Interface substitutions in a minibinder designed against a PTS EIIB type-2 domain

The target was a PTS EIIB type-2 domain-containing protein from the Terrabacteria group, possibly represented here by a single domain.

Target sequence: MKKVYLVCGTGIATSSILRVKIEEYLYDHNMQATVQQLRVAELNPGLIDADVIVSTTAIPPEIQEKAPVVDGIPLITGIGEQEALQKVLEILKAKP

The site combined helix, strand and loop residues, and was addressed with a helical minibinder of 64 residues.

Starting binder sequence: SNARKENLKLGLTIMIDNLRAVGGDPDLIDEGEEVIENDDDPDFEAKVEKTYKKILAGINAALN

A model of the two together, with the target as the first chain:
Amino acid sequence: MKKVYLVCGTGIATSSILRVKIEEYLYDHNMQATVQQLRVAELNPGLIDADVIVSTTAIPPEIQEKAPVVDGIPLITGIGEQEALQKVLEILKAKP
Amino acid sequence: SNARKENLKLGLTIMIDNLRAVGGDPDLIDEGEEVIENDDDPDFEAKVEKTYKKILAGINAALN
């Protein structure tokens, strides 16, 4: 079972929309994954168990060393949205 | 459409807030805010995309 962290620095409603977009895309592409919503303050470098992080906020470099980060802003604007979702899927597929 | 404009504004607003949070270039912050204020510009979406990329580069530079 793969795990996605969704990290949003602003707006609770925005993160719910992004969660649904990620979940629906992964389901439609037969990827079994859970999506866990987190604020950046909740990230602990010693406890990162995500296969990929999707973020709408700046991610500290020490967290970026623990998991690949995909920019989530395209999921809000719609500019490059499919490319961002495909990148998430490709990262998850590359994990054992 | 009105929904598309609002989504573009929201995304760029979040990026401006991210740049501000890392102590980013105030001139770039002002540039982003100007783009948002002119959402009736026929080039609005292109300007959002261009400004978003500049802000993203600014955030990455400030984090290093």

All structures and effects on binding were computational predictions, not measurements. Each candidate was made from, and compared with, the best design at that point, termed the parent sequence. Substitutions always refer to the binder.

In helix 1 of the starting binder, Leu8 lay against target Thr77 and Ile79, Leu10 against target Ile76, and Ile14 and Met15 against target Ile73. Binder Asn18 hydrogen-bonded to target Thr57 and the backbone of target Thr56. In binder helix 3, Glu45 and Glu49 rested on target Ile79, while Tyr52 contacted target Ile73 and hydrogen-bonded to target Asp71.

According to the structural model, p.Ile59Thr left binding essentially unaffected. Isoleucine at this helix 3 position only grazed target Ala58, as did the smaller, more polar threonine. Binder Leu63 settled against Ala58 without evident benefit, and the parent sequence was kept.

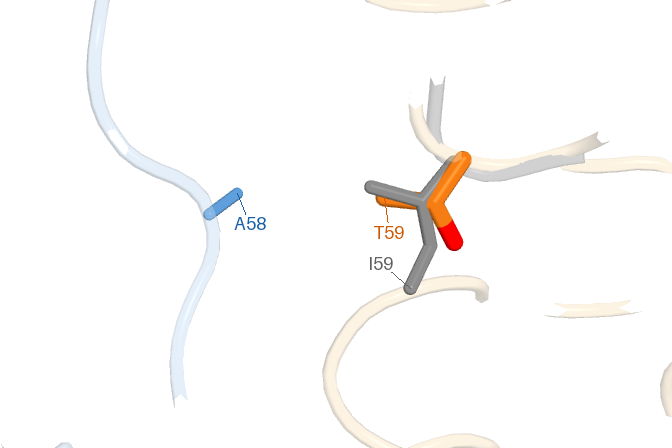
Close-up of p.Ile59Thr near target Ala58, with the old side chain in gray, the new one in orange and target residues in blue. Each close-up shows one of several predicted models, with close polar atoms joined by dashes; the description keeps to bonds found in a majority of the models.

Carrying p.Met15Ile/p.Asn18Asp, the binder was greatly impaired in predicted binding. No reliable pose was obtained. A branched side chain replaced the methionine on target Ile73, and a carboxylate replaced the amide bonded to target Thr56 and Thr57; either change could have been responsible.

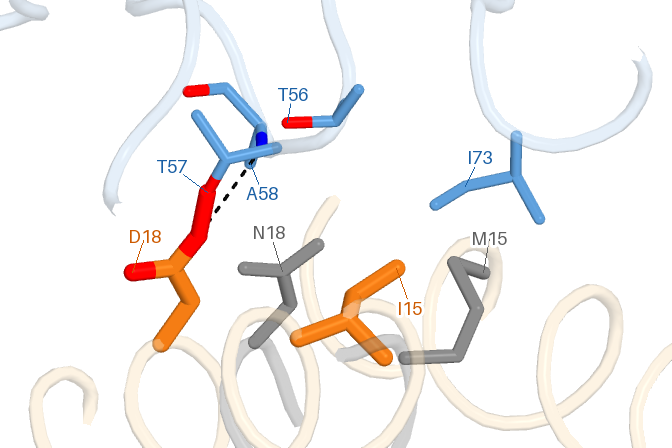
Close-up of p.Met15Ile/p.Asn18Asp with target Thr56, Thr57, Ala58 and Ile73.

The p.Asn18Met/p.Glu45Val variant was predicted to be a much weaker binder than the parent sequence, and could not be placed with confidence. Methionine could not reproduce the hydrogen bonding of asparagine, and valine offered less reach toward target Ile79, but these possible causes were not separated.

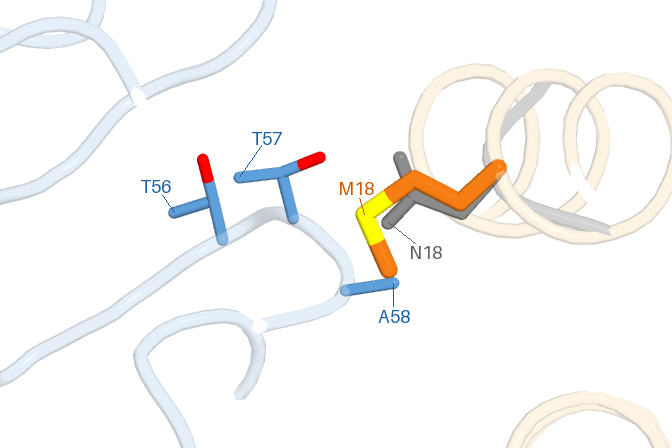
Close-up of p.Asn18Met, superposed on the parent pose, with target Thr56, Thr57 and Ala58.

When the binder was modified through p.Gly11Tyr/p.Glu45Asp, its computed affinity fell sharply. Binder Gly11 had lightly touched target Ile73, Ile76 and Thr77, whereas the tyrosine met target Lys87 in a different pose, and binder Asp45 lost hold of target Ile79. The ring probably lacked room in the original arrangement, although the shortened acid may also have contributed.

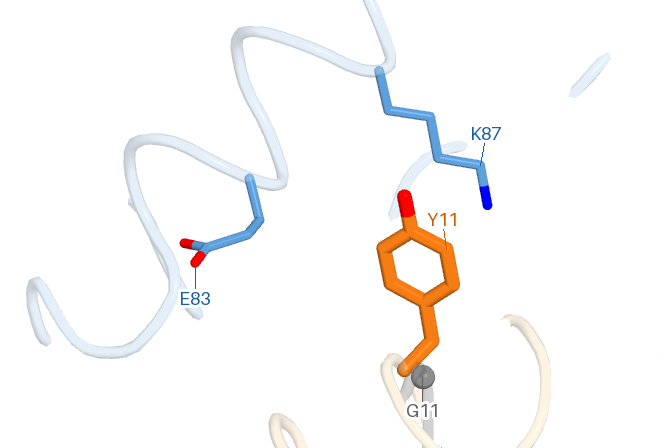
Close-up of p.Gly11Tyr, with the parent binder superposed, showing target Glu83 and Lys87.

The helix 3 substitution p.Asn60Asp was predicted to strengthen binding, and was carried forward. Neither the amide nor the acid made a persistent contact with the target, so the contacts did not explain the gain.

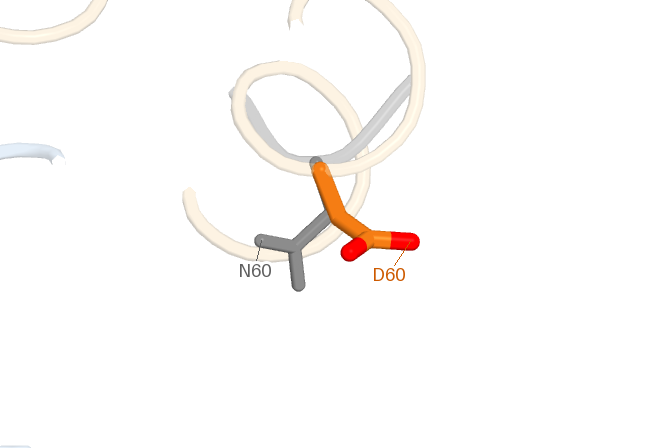
Close-up of p.Asn60Asp, with no target residue near enough to be drawn.

According to the model, p.Ala21Glu/p.Leu56Lys increased binding, and both substitutions entered the parent sequence. Binder Glu21 brushed target Thr57, where alanine had made no stable contact. Binder Lys56 lay against target Asp71, which leucine had only skimmed. A positive charge beside that carboxylate was a plausible benefit, although neither substitution was tested alone.

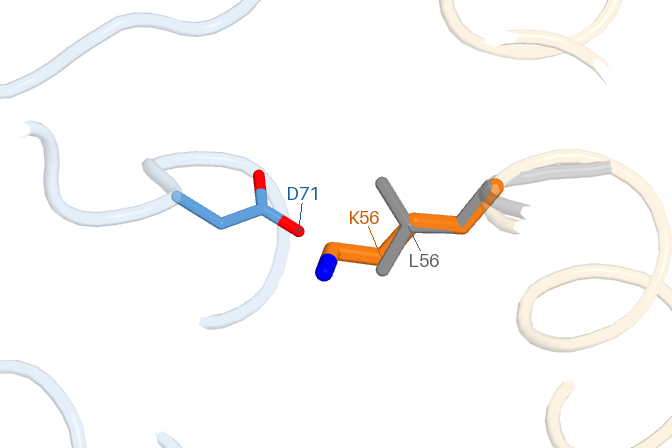
Close-up of p.Leu56Lys with target Asp71.

With p.Val22Ile/p.Leu63Tyr, the binder was severely impaired in modelled binding relative to the parent sequence. Binder position 22 lost its faint contact with target Ala58. Near the binder's C terminus, Tyr63 spread over target Ala58, Ile59, Pro60 and Pro61, a region that leucine had touched only lightly. The fuller contact did not account for the loss, which could not be assigned to either substitution.

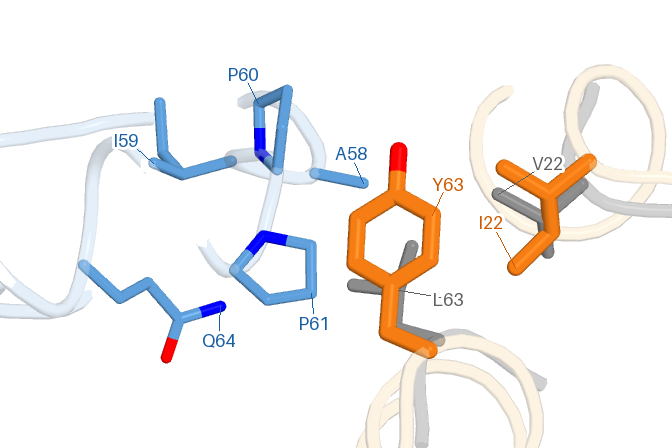
Close-up of p.Val22Ile/p.Leu63Tyr with target Ala58, Ile59, Pro60, Pro61 and Gln64.

The p.Met15Ser/p.Ile59Thr variant was a stronger predicted binder than the parent sequence, and replaced it. Binder Ser15 only grazed target Ile73, on which methionine had rested. Binder Thr59 remained marginal to target Ala58, while binder Leu63 closed onto that alanine. Because p.Ile59Thr had earlier produced the same Leu63 contact without benefit, serine was the likelier contributor, perhaps by relieving crowding.

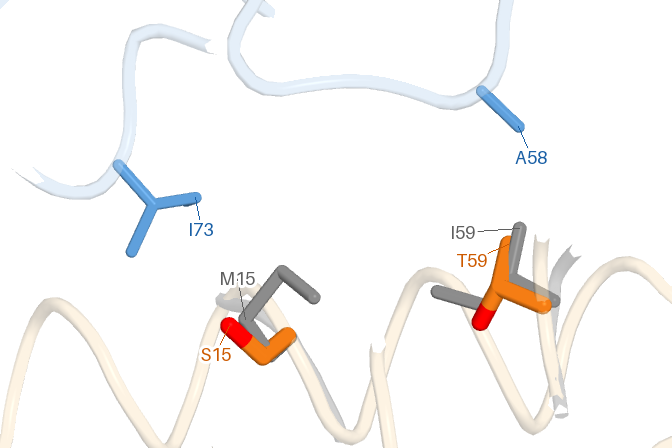
Close-up of p.Met15Ser/p.Ile59Thr with target Ala58 and Ile73.

On modification of the binder through p.Leu12Glu, its predicted affinity dropped steeply. The helix 1 leucine had scarcely touched target Thr77, yet the variant had no dependable pose. So slight a contact explained little; the leucine may instead have supported the binder's own hydrophobic packing, where a charge would be costly.

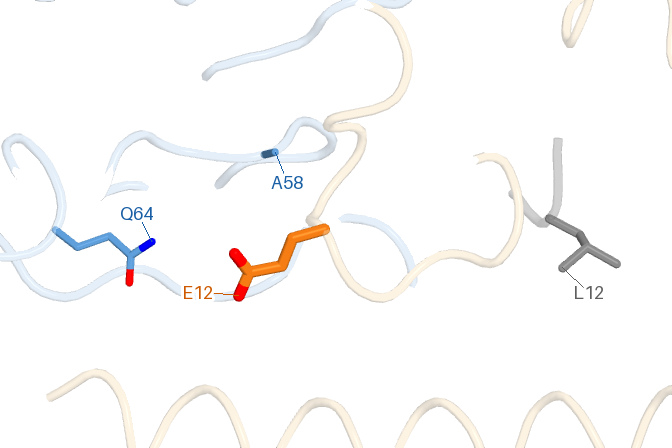
Close-up of p.Leu12Glu, superposed on the parent pose, with target Ala58 and Gln64.

The amide-to-acid substitution p.Asn18Asp weakened predicted binding. Asparagine had hydrogen-bonded to the backbone of target Thr56 and leaned on Thr57. Aspartate bonded instead to target Thr57 and the backbone of Ala58, and binder Ile14 lost its packing against target Thr56. Since aspartate has a similar shape but no side-chain hydrogen-bond donor, the result suggested that this loop favored the neutral amide.

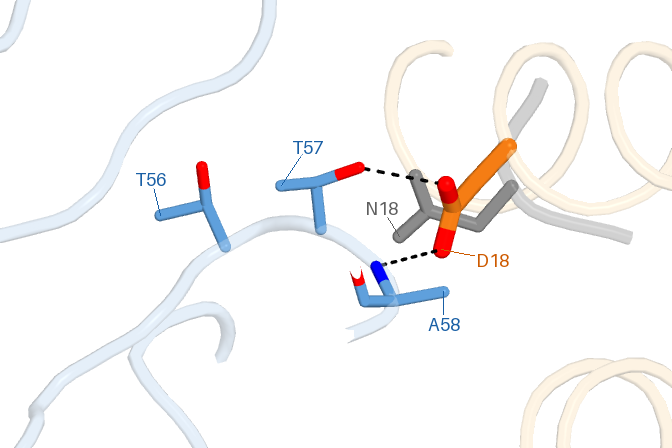
Close-up of p.Asn18Asp with target Thr56, Thr57 and Ala58.

In the structural model, p.Asn18Tyr/p.Glu45Phe greatly decreased binding, and the placement of the binder became uncertain. Binder Glu45 had by then been only marginally in contact with target Ile79. Exchanging the amide at target Thr56 for a bulky ring therefore seemed the larger disturbance, although the pairing left this unproven.

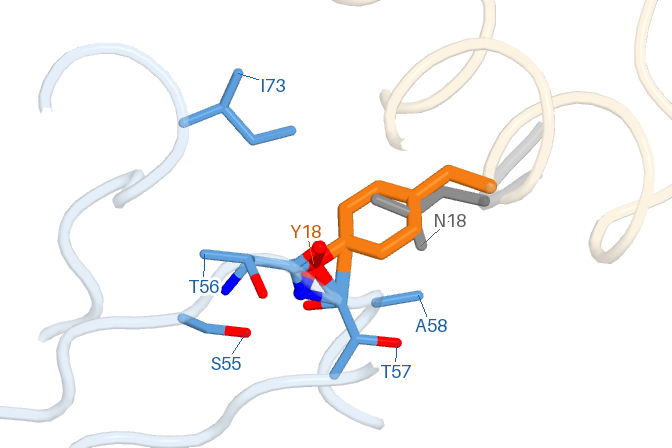
Close-up of p.Asn18Tyr with target Ser55, Thr56, Thr57, Ala58 and Ile73.

Carrying the reversion p.Ser15Met, the binder was strongly impaired in computed binding. Methionine regained the packing against target Ile73 that serine had largely given up. This candidate isolated binder position 15 and supported serine as the source of the earlier gain. A small side chain may have let helix 1 sit more comfortably over Ile73.

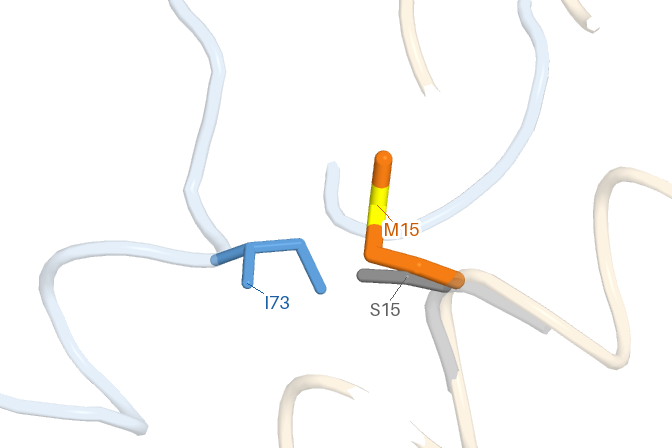
Close-up of p.Ser15Met with target Ile73.

The p.Glu45Arg variant was about equal to the parent sequence in predicted binding, and was not retained. Arginine lay along target Ile79, which glutamate had only brushed. Neither the added contact nor the reversed charge mattered appreciably, suggesting that this helix 3 position was peripheral.

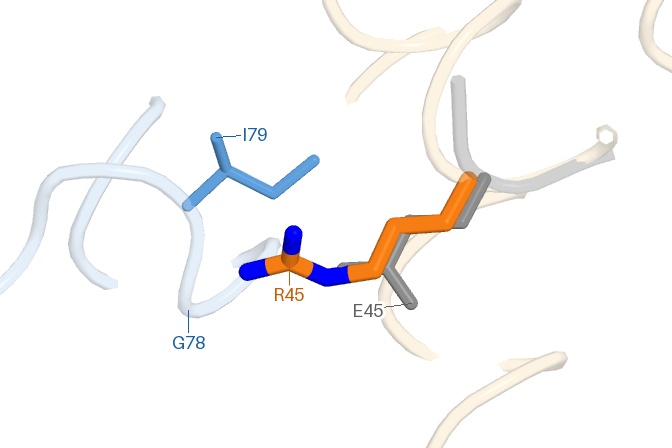
Close-up of p.Glu45Arg with target Gly78 and Ile79.

When the binder was altered through p.Leu12Glu/p.Glu45Leu, its expected affinity fell far below that of the parent sequence. The original residues had made only glancing contacts, with target Thr77 and Ile79 respectively, and no trustworthy pose emerged. Since p.Leu12Glu alone had behaved similarly, it was probably sufficient for the loss.

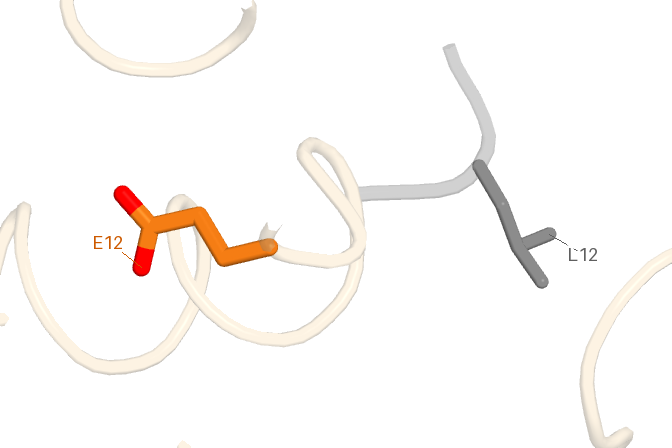
Close-up of p.Leu12Glu, superposed on the parent pose, with no target residue near enough to be drawn.

The helix 1 substitutions p.Arg4Lys/p.Asn18Glu were predicted to weaken binding greatly. Binder Arg4 had skimmed target Thr77 and Ile79, and binder Asn18 had held target Thr56 and Thr57, but neither replacement kept a lasting contact. The pose shifted, and packing was lost between binder Ile14 and target Thr56 and between binder Lys56 and target Asp71. The longer, charged glutamate plausibly fitted the loop poorly, although a role for binder Lys4 was not excluded.

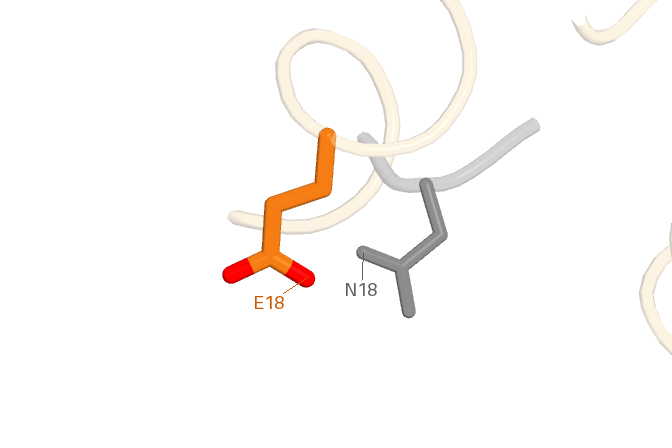
Close-up of p.Asn18Glu, with the parent binder superposed and no target residue near enough to be drawn.

According to the model, p.Asn7Met left binding much as it was, and the parent sequence stood. The helix 1 asparagine had lightly touched target Ile76 and Thr77, whereas methionine rested against Ile76. This pairing of hydrophobic side chains was chemically compatible but brought no clear advantage.

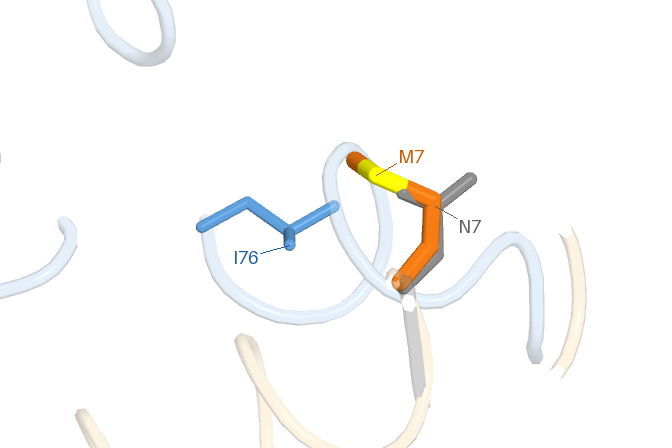
Close-up of p.Asn7Met with target Ile76.

Bearing p.Leu10Trp/p.Lys56Tyr, the binder was heavily impaired in predicted binding. Binder Trp10 kept the leucine's contact with target Ile76 and also reached target Thr14 and Ile17. Binder Tyr56 still lay against target Asp71, but without a complementary charge. Loss of that charge, the bulk of the indole, or both may have outweighed the wider contact.

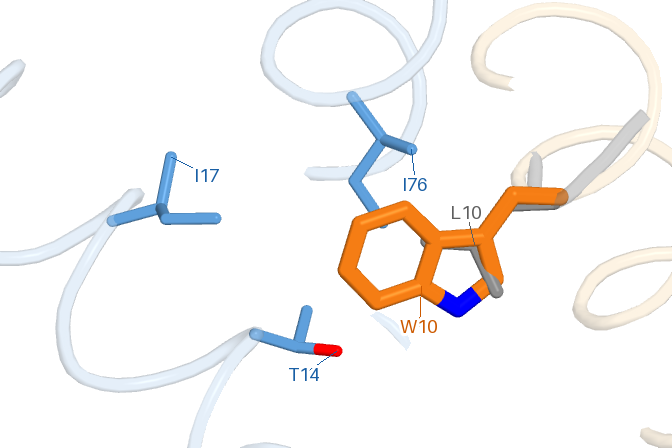
Close-up of p.Leu10Trp with target Thr14, Ile17 and Ile76.

The p.Asn7Ile/p.Asn18Phe variant was modelled as a far weaker binder than the parent sequence, with no well-defined pose. Binder position 7, near target Ile76, had tolerated methionine, whereas a phenylalanine side chain could not hydrogen-bond to target Thr56. Binder position 18 was thus the likelier cause, although the branched isoleucine was not tested separately.

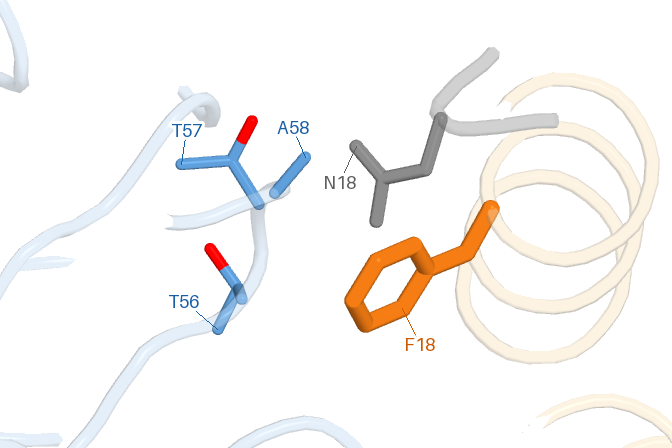
Close-up of p.Asn18Phe with target Thr56, Thr57 and Ala58.

With the binder modified through p.Gly11Met, its computed affinity fell. Where glycine had sat close to target Ile73, Ile76 and Thr77, methionine pressed on target Thr77 and Ile79. Binder Asn7 gained contact with the same pair, including a hydrogen bond to the Thr77 backbone. However, binder Leu10, Ile14 and Glu49 lost their packing against target Ile76, Thr56 and Ile79, respectively. As with tyrosine earlier, the added bulk appeared to prevent a close fit.

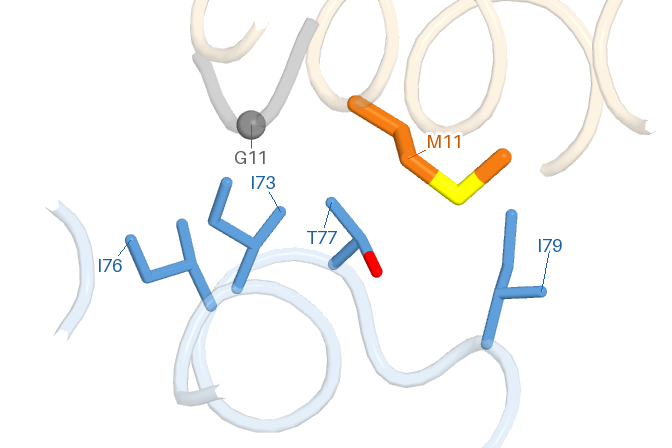
Close-up of p.Gly11Met with target Ile73, Ile76, Thr77 and Ile79.

The best design overall carried p.Met15Ser/p.Ala21Glu/p.Leu56Lys/p.Ile59Thr/p.Asn60Asp. It was predicted to bind far better than the starting design, and its interface was modelled with confidence.

Final binder sequence: SNARKENLKLGLTISIDNLREVGGDPDLIDEGEEVIENDDDPDFEAKVEKTYKKIKAGTDAALN

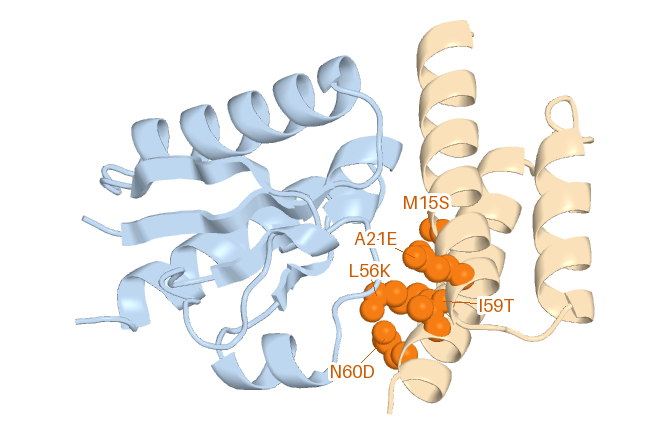
The final complex, with the target in pale blue, the binder in pale orange and side chains that differ from the start as orange spheres.

Taken together, the predictions favored a binder with aliphatic side chains on helix 1: Leu8 against target Ile79, Leu10 against target Ile76, and Ile14 against target Thr56 and Ile73. Beside these they favored small residues, Gly11 and Ser15, together with a neutral amide, Asn18, bonded to the backbone of target Thr56. On binder helix 3, the preferred arrangement met target Asp71 with a hydrogen-bonding aromatic residue, Tyr52, and a positively charged one, Lys56, although the evidence for lysine came only from paired substitutions. Binder Glu49 and Leu63 completed the interface at target Ile79 and Ala58, and binder Asp60 was favored for reasons the contacts did not reveal.

The predictions disfavored bulk at binder positions 11 and 15, glutamate in place of Leu12, and every candidate that replaced Asn18. Large aromatic residues at binder positions 10, 56 and 63 also fared poorly, though only combinations were tested. Added contact alone was a poor guide to predicted binding at this site, which appeared to reward close fit and matched polar groups.